Side-chain requirements of a nanobody against an archaeal TATA-box-binding protein

The site on TATA-box-binding protein from Hadesarchaea archaeon posed a mixed chemical problem: a binder had to cover nonpolar side chains on a sheet and an adjoining loop while accommodating the charged and polar groups around them. A 124-residue nanobody was edited against this surface. All structures and changes in binding were computed, not measured in the laboratory. Numbering runs sequentially along each chain and follows no antibody scheme.

Target sequence: MVVSVTYEGTKFNLEKLATIDGTRYDSENFPGVVYKSELPRAAFLIFSSGKMNCVGVKSIEDAKLAIKRLTRKLRPAW

Starting nanobody: QVQLVESGGGLVQAGGSLKVSCAASGRTSGIYFMAWFRQAPGKEREFVSGIDRDGDTHYADSVKGRFTISRDNTKNTVSLQMDSLKPEDTAVYYCAAYEFPSGGLTLSTIPSYWGQGTQVTVSS

Structure prediction before any mutation:
Amino acid sequence: MVVSVTYEGTKFNLEKLATIDGTRYDSENFPGVVYKSELPRAAFLIFSSGKMNCVGVKSIEDAKLAIKRLTRKLRPAW
Amino acid sequence: QVQLVESGGGLVQAGGSLKVSCAASGRTSGIYFMAWFRQAPGKEREFVSGIDRDGDTHYADSVKGRFTISRDNTKNTVSLQMDSLKPEDTAVYYCAAYEFPSGGLTLSTIPSYWGQGTQVTVSS
């Protein structure tokens, strides 16, 4: 299951997001930051446009929880 | 497991247009992002454009406004329409695909599959 969210009027600084523990970013090879959530299990693609793709979740409820937890984790570098 | 085949390269005059296409075959259900890279002689390979499963597009600054990536959902084909071509666009263009691992959720920032490339030459 894929759930996408876009934060209107927000652009992510991907270099800054890449300082957050658990992120991976290689701008020469992929235009987004990747992040793996363990609880709930999900993977994220995070783009400078403010779009996040939450992939590998089993339900919309798990997606909402995973997005909420990731948003809290990323807020220091938002 | 996934094969990528580029086509559509050629010689074109500056200011002209060209479309390159990439056909994906094999076990493509795990592909979450497809991209075009290019490599000019003596230079490192660079990201040009990409498209995710939702059809959202990404472009390197050097090609924004001139290149358009698109996806044909029925044919597993990704195309790059290149307009207003310049001599500095001369390169071998490579199709790349990023695979979502079936056994885990660790996404790669490096492409899993590459095509053999198609030459684009833009003359003055």
């Amino acid at each position: 299951m894929v759930v996408s969210v876009t934060y209107e009027g927000t652009k992510f600084n991907l270099e800054k997001l890449a300082t957050i523990d658990g992120t991976r970013y290689d701008s020469e090879n992929f235009p987004g930051v990747v992040y793996k959530s363990e609880l709930p299990r999900a993977a994220f693609l995070i783009f400078s446009s403010g779009k996040m793709n939450c992939v590998g979740v089993k339900s919309i409820e798990d997606a909402k929880l995973a997005i909420k937890r990731l948003t809290r984790k990323l807020r220091p570098a938002w | 497991q996934v094969q990528l085949v580029e086509s559509g390269g050629g010689l074109v005059q500056a200011g002209g247009s060209l479309k390159v296409s990439c056909a994906a075959s094999g076990r493509t259900s795990g592909i979450y992002f497809m991209a075009w890279f290019r490599q000019a002689p003596g230079k490192e390979r660079e990201f040009v454009s990409g498209i995710d499963r939702d059809g959202d597009t990404h472009y390197a600054d050097s090609v924004k406004g001139r290149f358009t990536i698109s996806r044909d959902n029925t044919k597993n084909t990704v195309s790059l329409q290149m307009d207003s071509l310049k001599p500095e666009d001369t390169a071998v263009y490579y199709c790349a695909a990023y695979e979502f691992p079936s056994g885990g959720l660790t996404l790669s920032t490096i492409p899993s599959y590459w095509g053999q490339g198609t030459q684009v030459t833009v003359s003055s």

The first design, F33Y+Y98T+S108K, gave a large loss in predicted affinity. In the starting nanobody, CDR1 Phe33 lay against target Phe30, Pro31 and Phe47, while CDR3 Tyr98 touched target Phe30 and hydrogen-bonded to the backbone of target Asn29. Binder Ser108 only grazed target Arg24. The variant could not be placed reliably, and no single edit could be blamed.

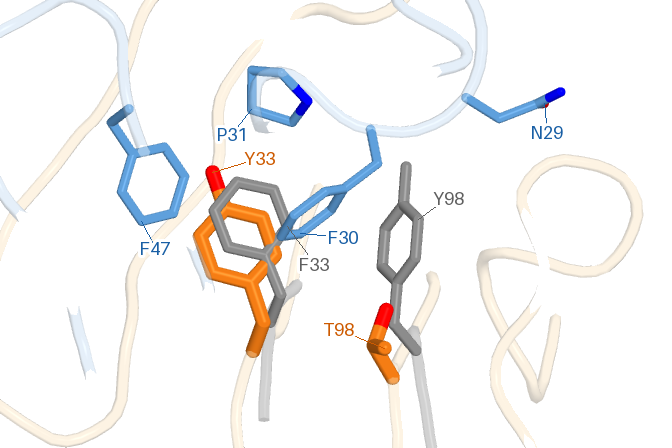
F33Y and Y98T near target Asn29, Phe30, Pro31 and Phe47, with old side chains gray, new ones orange and target residues blue. Throughout, dashed lines are the polar contacts of just the one model drawn; the text counts only contacts that most of the models share.

Relative to the running best, still the starting nanobody, F33V+L105W+S108Q made a much poorer predicted binder. It too lacked a dependable pose. Valine removed the ring at position 33, and tryptophan added bulk where CDR3 Leu105 had met target Arg41 and Ala42; either might have disturbed the fit.

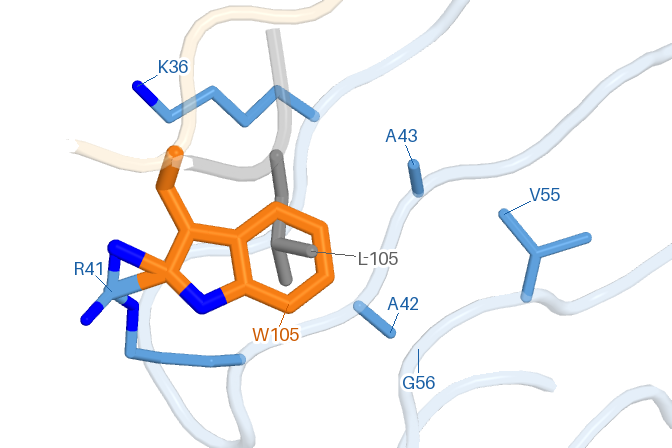
L105W near target Lys36, Arg41, Ala42 and Ala43.

F33Y+L107F appeared inconsequential for predicted binding. Binder Tyr33 kept target Phe30 and Pro31 but lost target Phe47. In CDR3, Phe107 retained target Val34 and Leu45 and reached Phe30, giving up the leucine's contact with Ala43 and backbone hydrogen bond to Arg24. These exchanges may have balanced out, and the starting nanobody was retained.

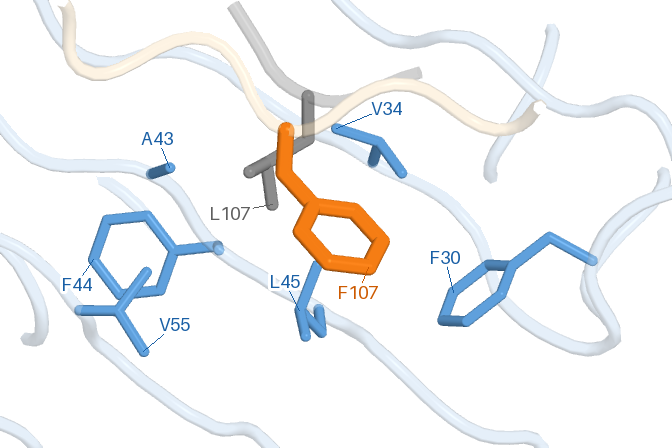
L107F among target Phe30, Val34, Ala43 and Leu45.

The D56E+T106S+I110K variant was predicted to bind the target far better and became the running best. CDR2 Asp56 had formed a salt bridge with target Lys51; the longer glutamate stayed against that lysine but hydrogen-bonded to target Ser49 instead. In CDR3, Ser106 lost the threonine's hydrogen bond to target Lys36, and Lys110 touched target Asn29 as isoleucine had. An unfavorable approach between framework Glu44 and target Glu28 also disappeared. The new hydrogen bond and reduced repulsion were plausible contributors, but no edit was isolated.

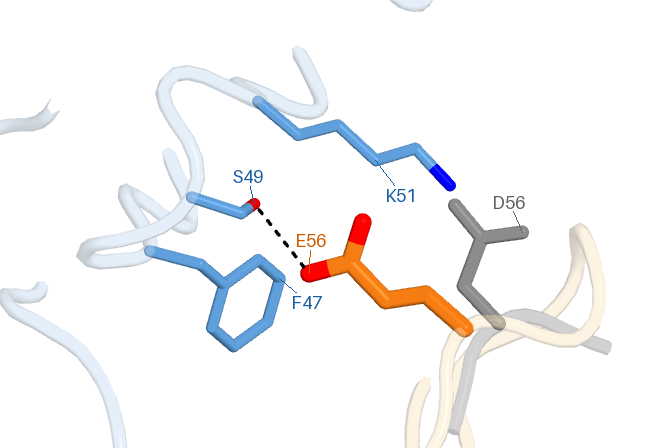
D56E beside target Phe47, Ser49 and Lys51.

What L105G did to predicted binding was strengthen it, and the edit was carried forward. By this stage, binder residue 105 engaged the target through a backbone hydrogen bond to Lys36, which glycine preserved. The unchanged contact did not explain the gain, although glycine may have let CDR3 settle with less strain.

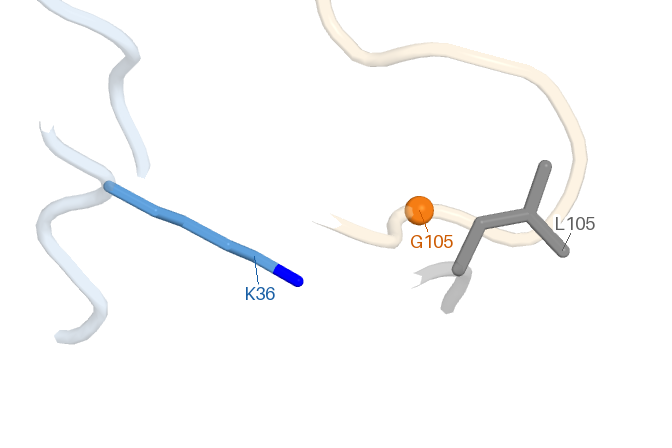
L105G beside target Lys36.

With F33E+Y98F in place, predicted binding was far weaker than for the running best. No reliable pose emerged. Glutamate put a charge where the binder had faced nonpolar target Phe30, Pro31 and Phe47, and phenylalanine removed the hydroxyl of Tyr98, the likely partner of the target Asn29 backbone. Either could have been costly.

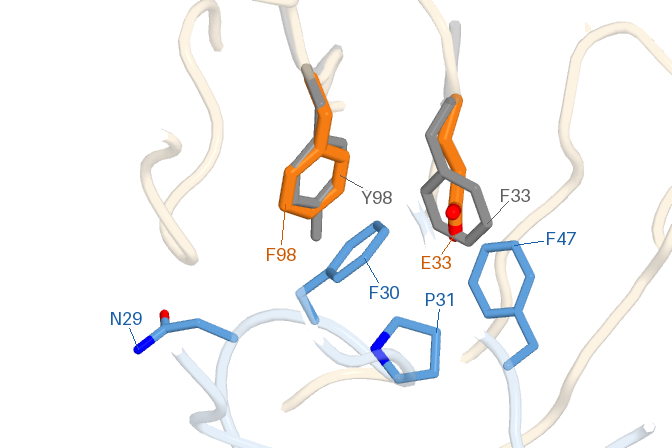
F33E and Y98F, laid onto the earlier design's pose, near target Asn29, Phe30, Pro31 and Phe47.

Y98H alone produced a large loss in predicted affinity. Histidine kept both the hydrogen bond to the target Asn29 backbone and the contact with target Phe30, so its own contacts did not account for the result. Elsewhere, binder Leu107 lost target Arg24, Lys110 lost target Asn29, and Thr109 gained target Tyr25. Tyrosine's size and reach may therefore have helped position the rest of CDR3.

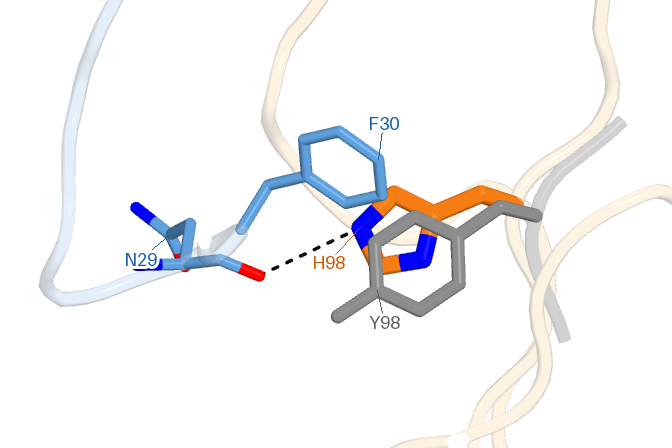
Y98H beside target Asn29 and Phe30.

Relative to the running best, Y32L made the nanobody a poorer predicted binder. CDR1 Tyr32 had rested on target Val2 and Val55. Leucine kept Val55 but traded Val2 for Leu45, and binder Asp52 lost its hydrogen bond to target Asn53. The longer aromatic side chain apparently spanned this part of the sheet better.

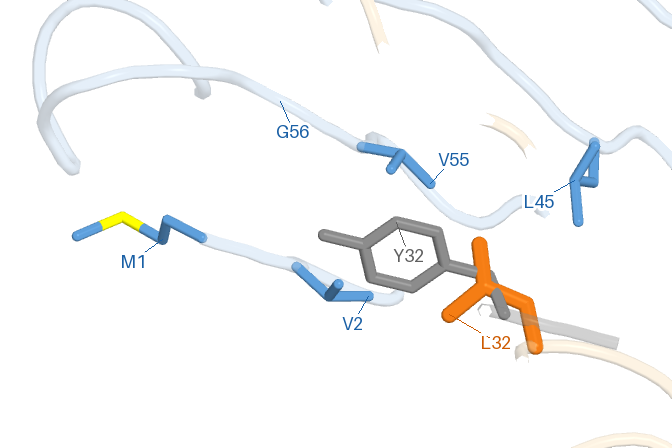
Y32L near target Val2, Leu45 and Val55.

F100Y appeared detrimental to predicted binding. CDR3 Phe100 had occupied a nonpolar patch formed by target Phe30, Val34 and Leu45, whereas tyrosine lay against target Ala43, Val55 and Gly56. Burying a hydroxyl without a partner is costly, which may explain why the ring moved.

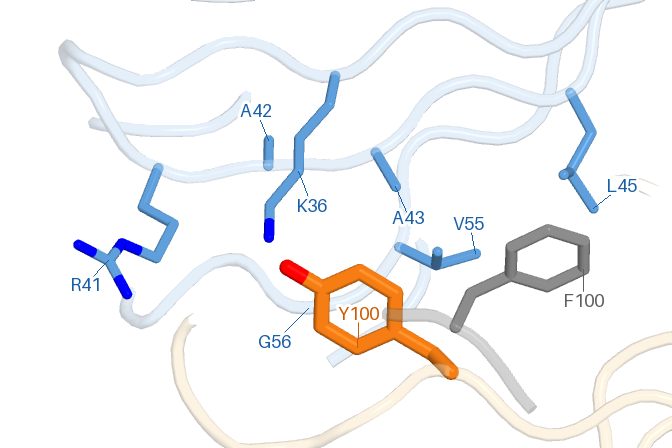
F100Y near target Ala43, Leu45, Val55 and Gly56.

The Y98Q+G105D variant was predicted to bind the target much worse. Its placement was too uncertain for contacts to be assigned. Glutamine removed the ring that had met target Phe30, and aspartate restored a side chain at position 105. Any attraction to nearby target Lys36 or Arg41 was evidently insufficient.

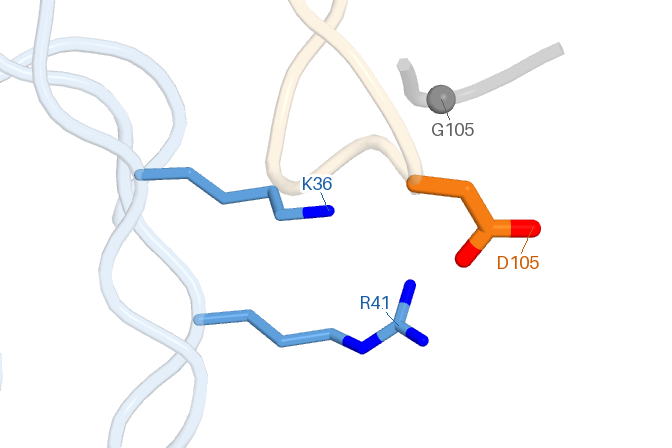
G105D near target Lys36 and Arg41.

What E56D+G105L+K110F did to predicted binding was weaken it greatly. Binder Asp56 regained the salt bridge with target Lys51 but lost the hydrogen bond to Ser49. Binder Leu105 and Phe110 kept the contacts with target Lys36 and Asn29, respectively, while Phe100 lost target Val34 and Leu45. Undoing the favorable glycine edit probably explained part of the decline.

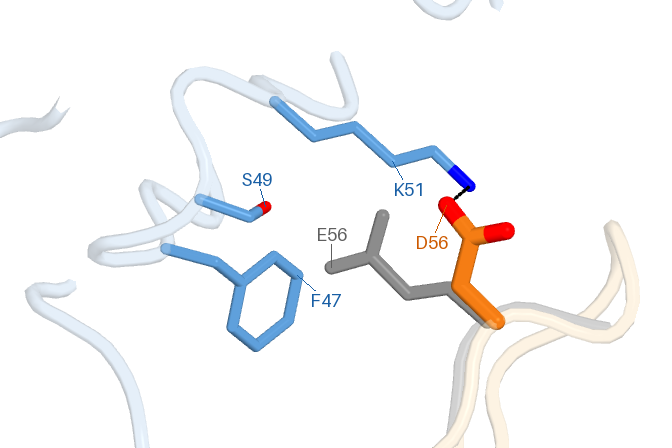
E56D beside target Phe47, Ser49 and Lys51.

With E56D+K110Y in place, predicted binding was much weaker than for the running best. The pose shifted: binder Asp56 left target Ser49 and Lys51 for a salt bridge with target Lys36, and Tyr110 made no lasting contact. Binder Asp54 and Leu107 also lost packing against target Lys51 and Arg24, respectively. Which edit drove the shift was unresolved.

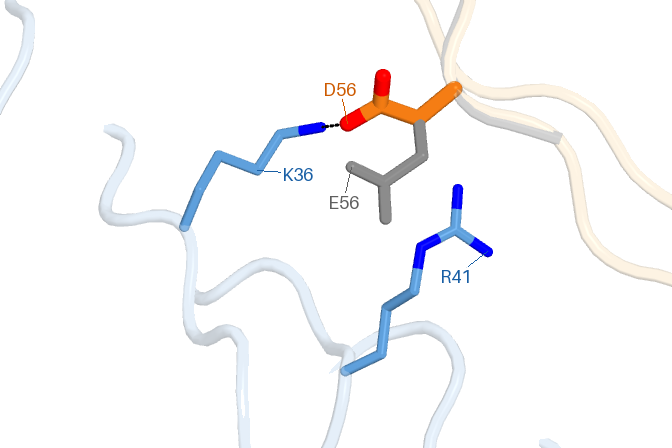
E56D near target Lys36 and Arg41, with the old binder laid onto the new pose.

Y32L+D52S+F100S gave a large drop in predicted affinity. Binder Leu32 again traded target Val2 for Leu45. In CDR2, Ser52 lost the aspartate's salt bridge with target Lys51 and hydrogen bond to Asn53, although binder Glu56 and Asp54 picked up those respective interactions. Binder Ser100 left the nonpolar patch and only brushed target Val55, and Leu107 lost target Arg24, Tyr35 and Lys36. The polar rearrangement seemingly could not offset the lost packing.

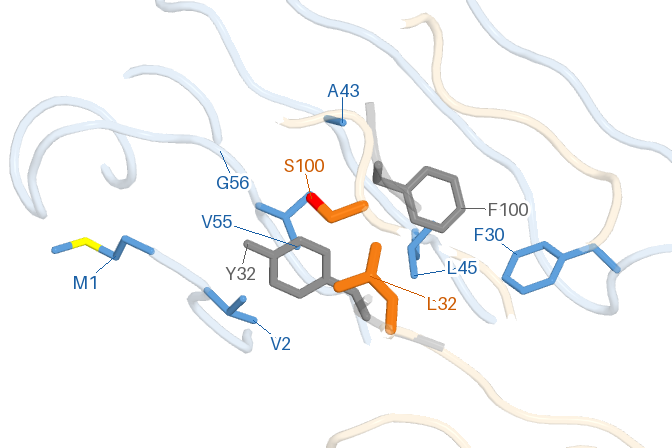
Y32L and F100S near target Val2, Phe30, Leu45 and Val55.

Relative to the running best, F33Y+R53T made a better predicted binder, and both edits were carried forward. Binder Tyr33 covered target Phe30, Pro31 and Phe47 as phenylalanine had, and CDR2 Thr53, like arginine, scarcely reached target Val2. The contacts thus offered no explanation. Removing a positive charge from the loop facing target Lys51 may have helped, but the edits were not separated.

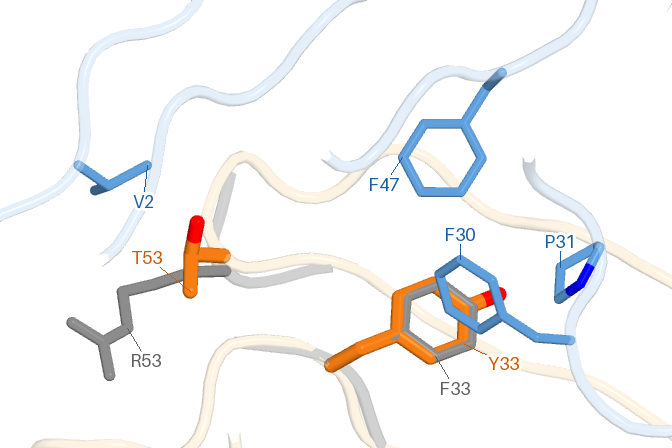
F33Y and R53T near target Val2, Phe30, Pro31 and Phe47.

D52L+S102D appeared highly detrimental to predicted binding. Binder Leu52 gave up the polar bonds to target Lys51 and Asn53 and leaned on target Phe47, which binder Tyr33 no longer touched. Binder Glu56 switched from its Ser49 hydrogen bond to a Lys51 salt bridge. CDR3 Asp102 made only a glancing contact with target Arg41, so disruption around CDR2 was the likelier cause.

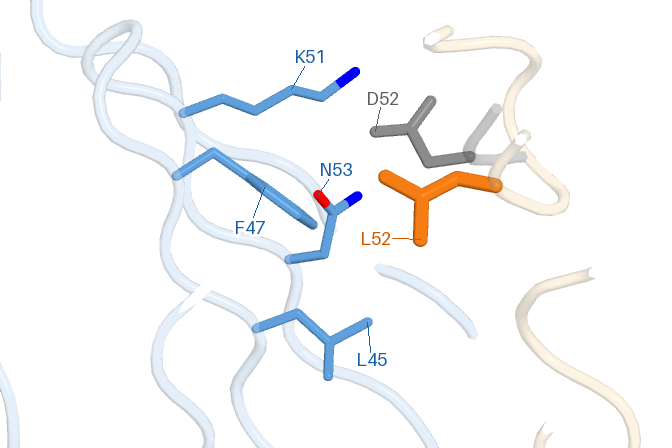
D52L among target Leu45, Phe47, Lys51 and Asn53.

The E56D+E99Q+P101R variant was predicted to bind the target worse. Binder Asp56 again exchanged the hydrogen bond to target Ser49 for a salt bridge with Lys51. CDR3 positions 99 and 101 had no persistent target contact before or after, but Phe100 between them slid from target Val34 and Leu45 toward Ala43 and Gly56. Either the shorter acid or a loop loosened by losing proline could have contributed.

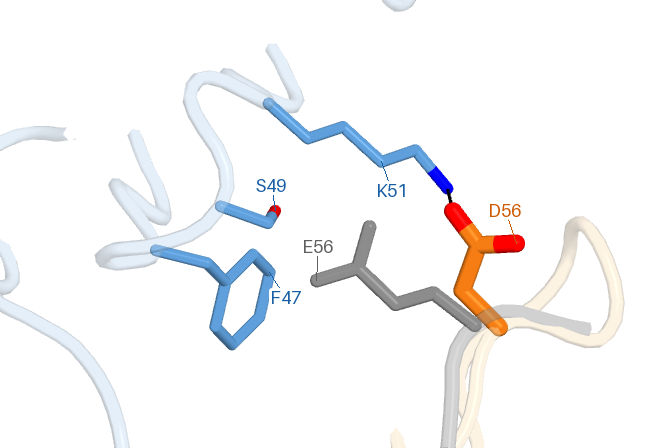
E56D next to target Phe47, Ser49 and Lys51.

G30S+E99Q was predicted to leave binding essentially as it was. Neither position 30 in CDR1 nor position 99 in CDR3 engaged the target steadily with either residue. This suggested that E99Q had played little part in the preceding loss. The running best was retained.

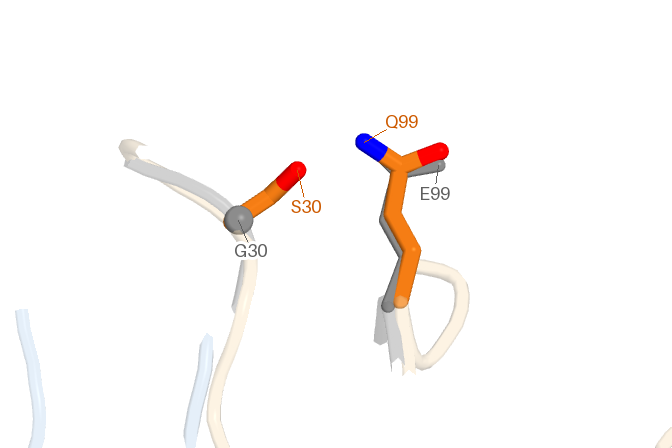
G30S and E99Q, with no target residue close enough to be drawn.

The best design overall carried F33Y+R53T+D56E+L105G+T106S+I110K. Its modelled interface was confident, and its predicted binding was far stronger than that of the starting nanobody.

Final nanobody: QVQLVESGGGLVQAGGSLKVSCAASGRTSGIYYMAWFRQAPGKEREFVSGIDTDGETHYADSVKGRFTISRDNTKNTVSLQMDSLKPEDTAVYYCAAYEFPSGGGSLSTKPSYWGQGTQVTVSS

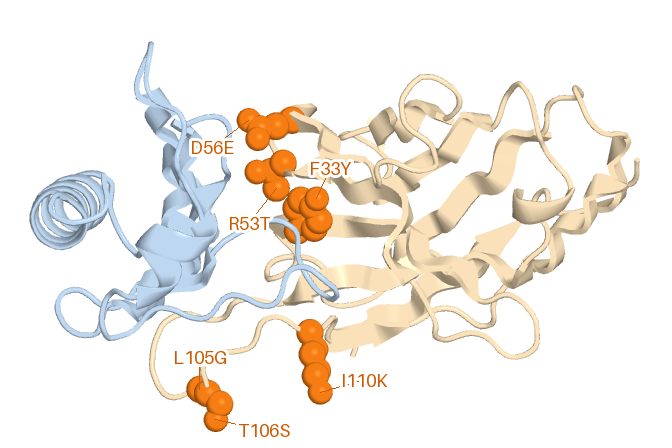
The whole final complex, with the target pale blue, the binder pale orange and side chains that differ from the start as orange spheres.

Taken together, the predictions favored aromatic cover of the target's nonpolar surface. Binder Tyr32 spanned target Val2 and Val55, an aromatic residue at 33 covered target Phe30, Pro31 and Phe47, and Phe100 met target Val34, Leu45 and Val55. Binder Tyr98 combined packing against target Phe30 with a hydrogen bond to the Asn29 backbone, and every design replacing it fared much worse. Binder Phe37, Phe47, His58, Leu107, Thr109 and Lys110 supplied further packing, though their individual importance was not established.

On the polar side, the predictions favored an acidic CDR2, with binder Asp52 and Asp54 pairing with target Lys51 and Glu56 reaching target Ser49, and glycine at 105, bonded through its backbone to target Lys36. Single edits argued against leucine at 32, histidine at 98, tyrosine at 100 and leucine at 105. Less directly, combined edits argued against valine or glutamate at 33, removing the acid at 52, shortening Glu56 to aspartate, and aromatic residues at 110.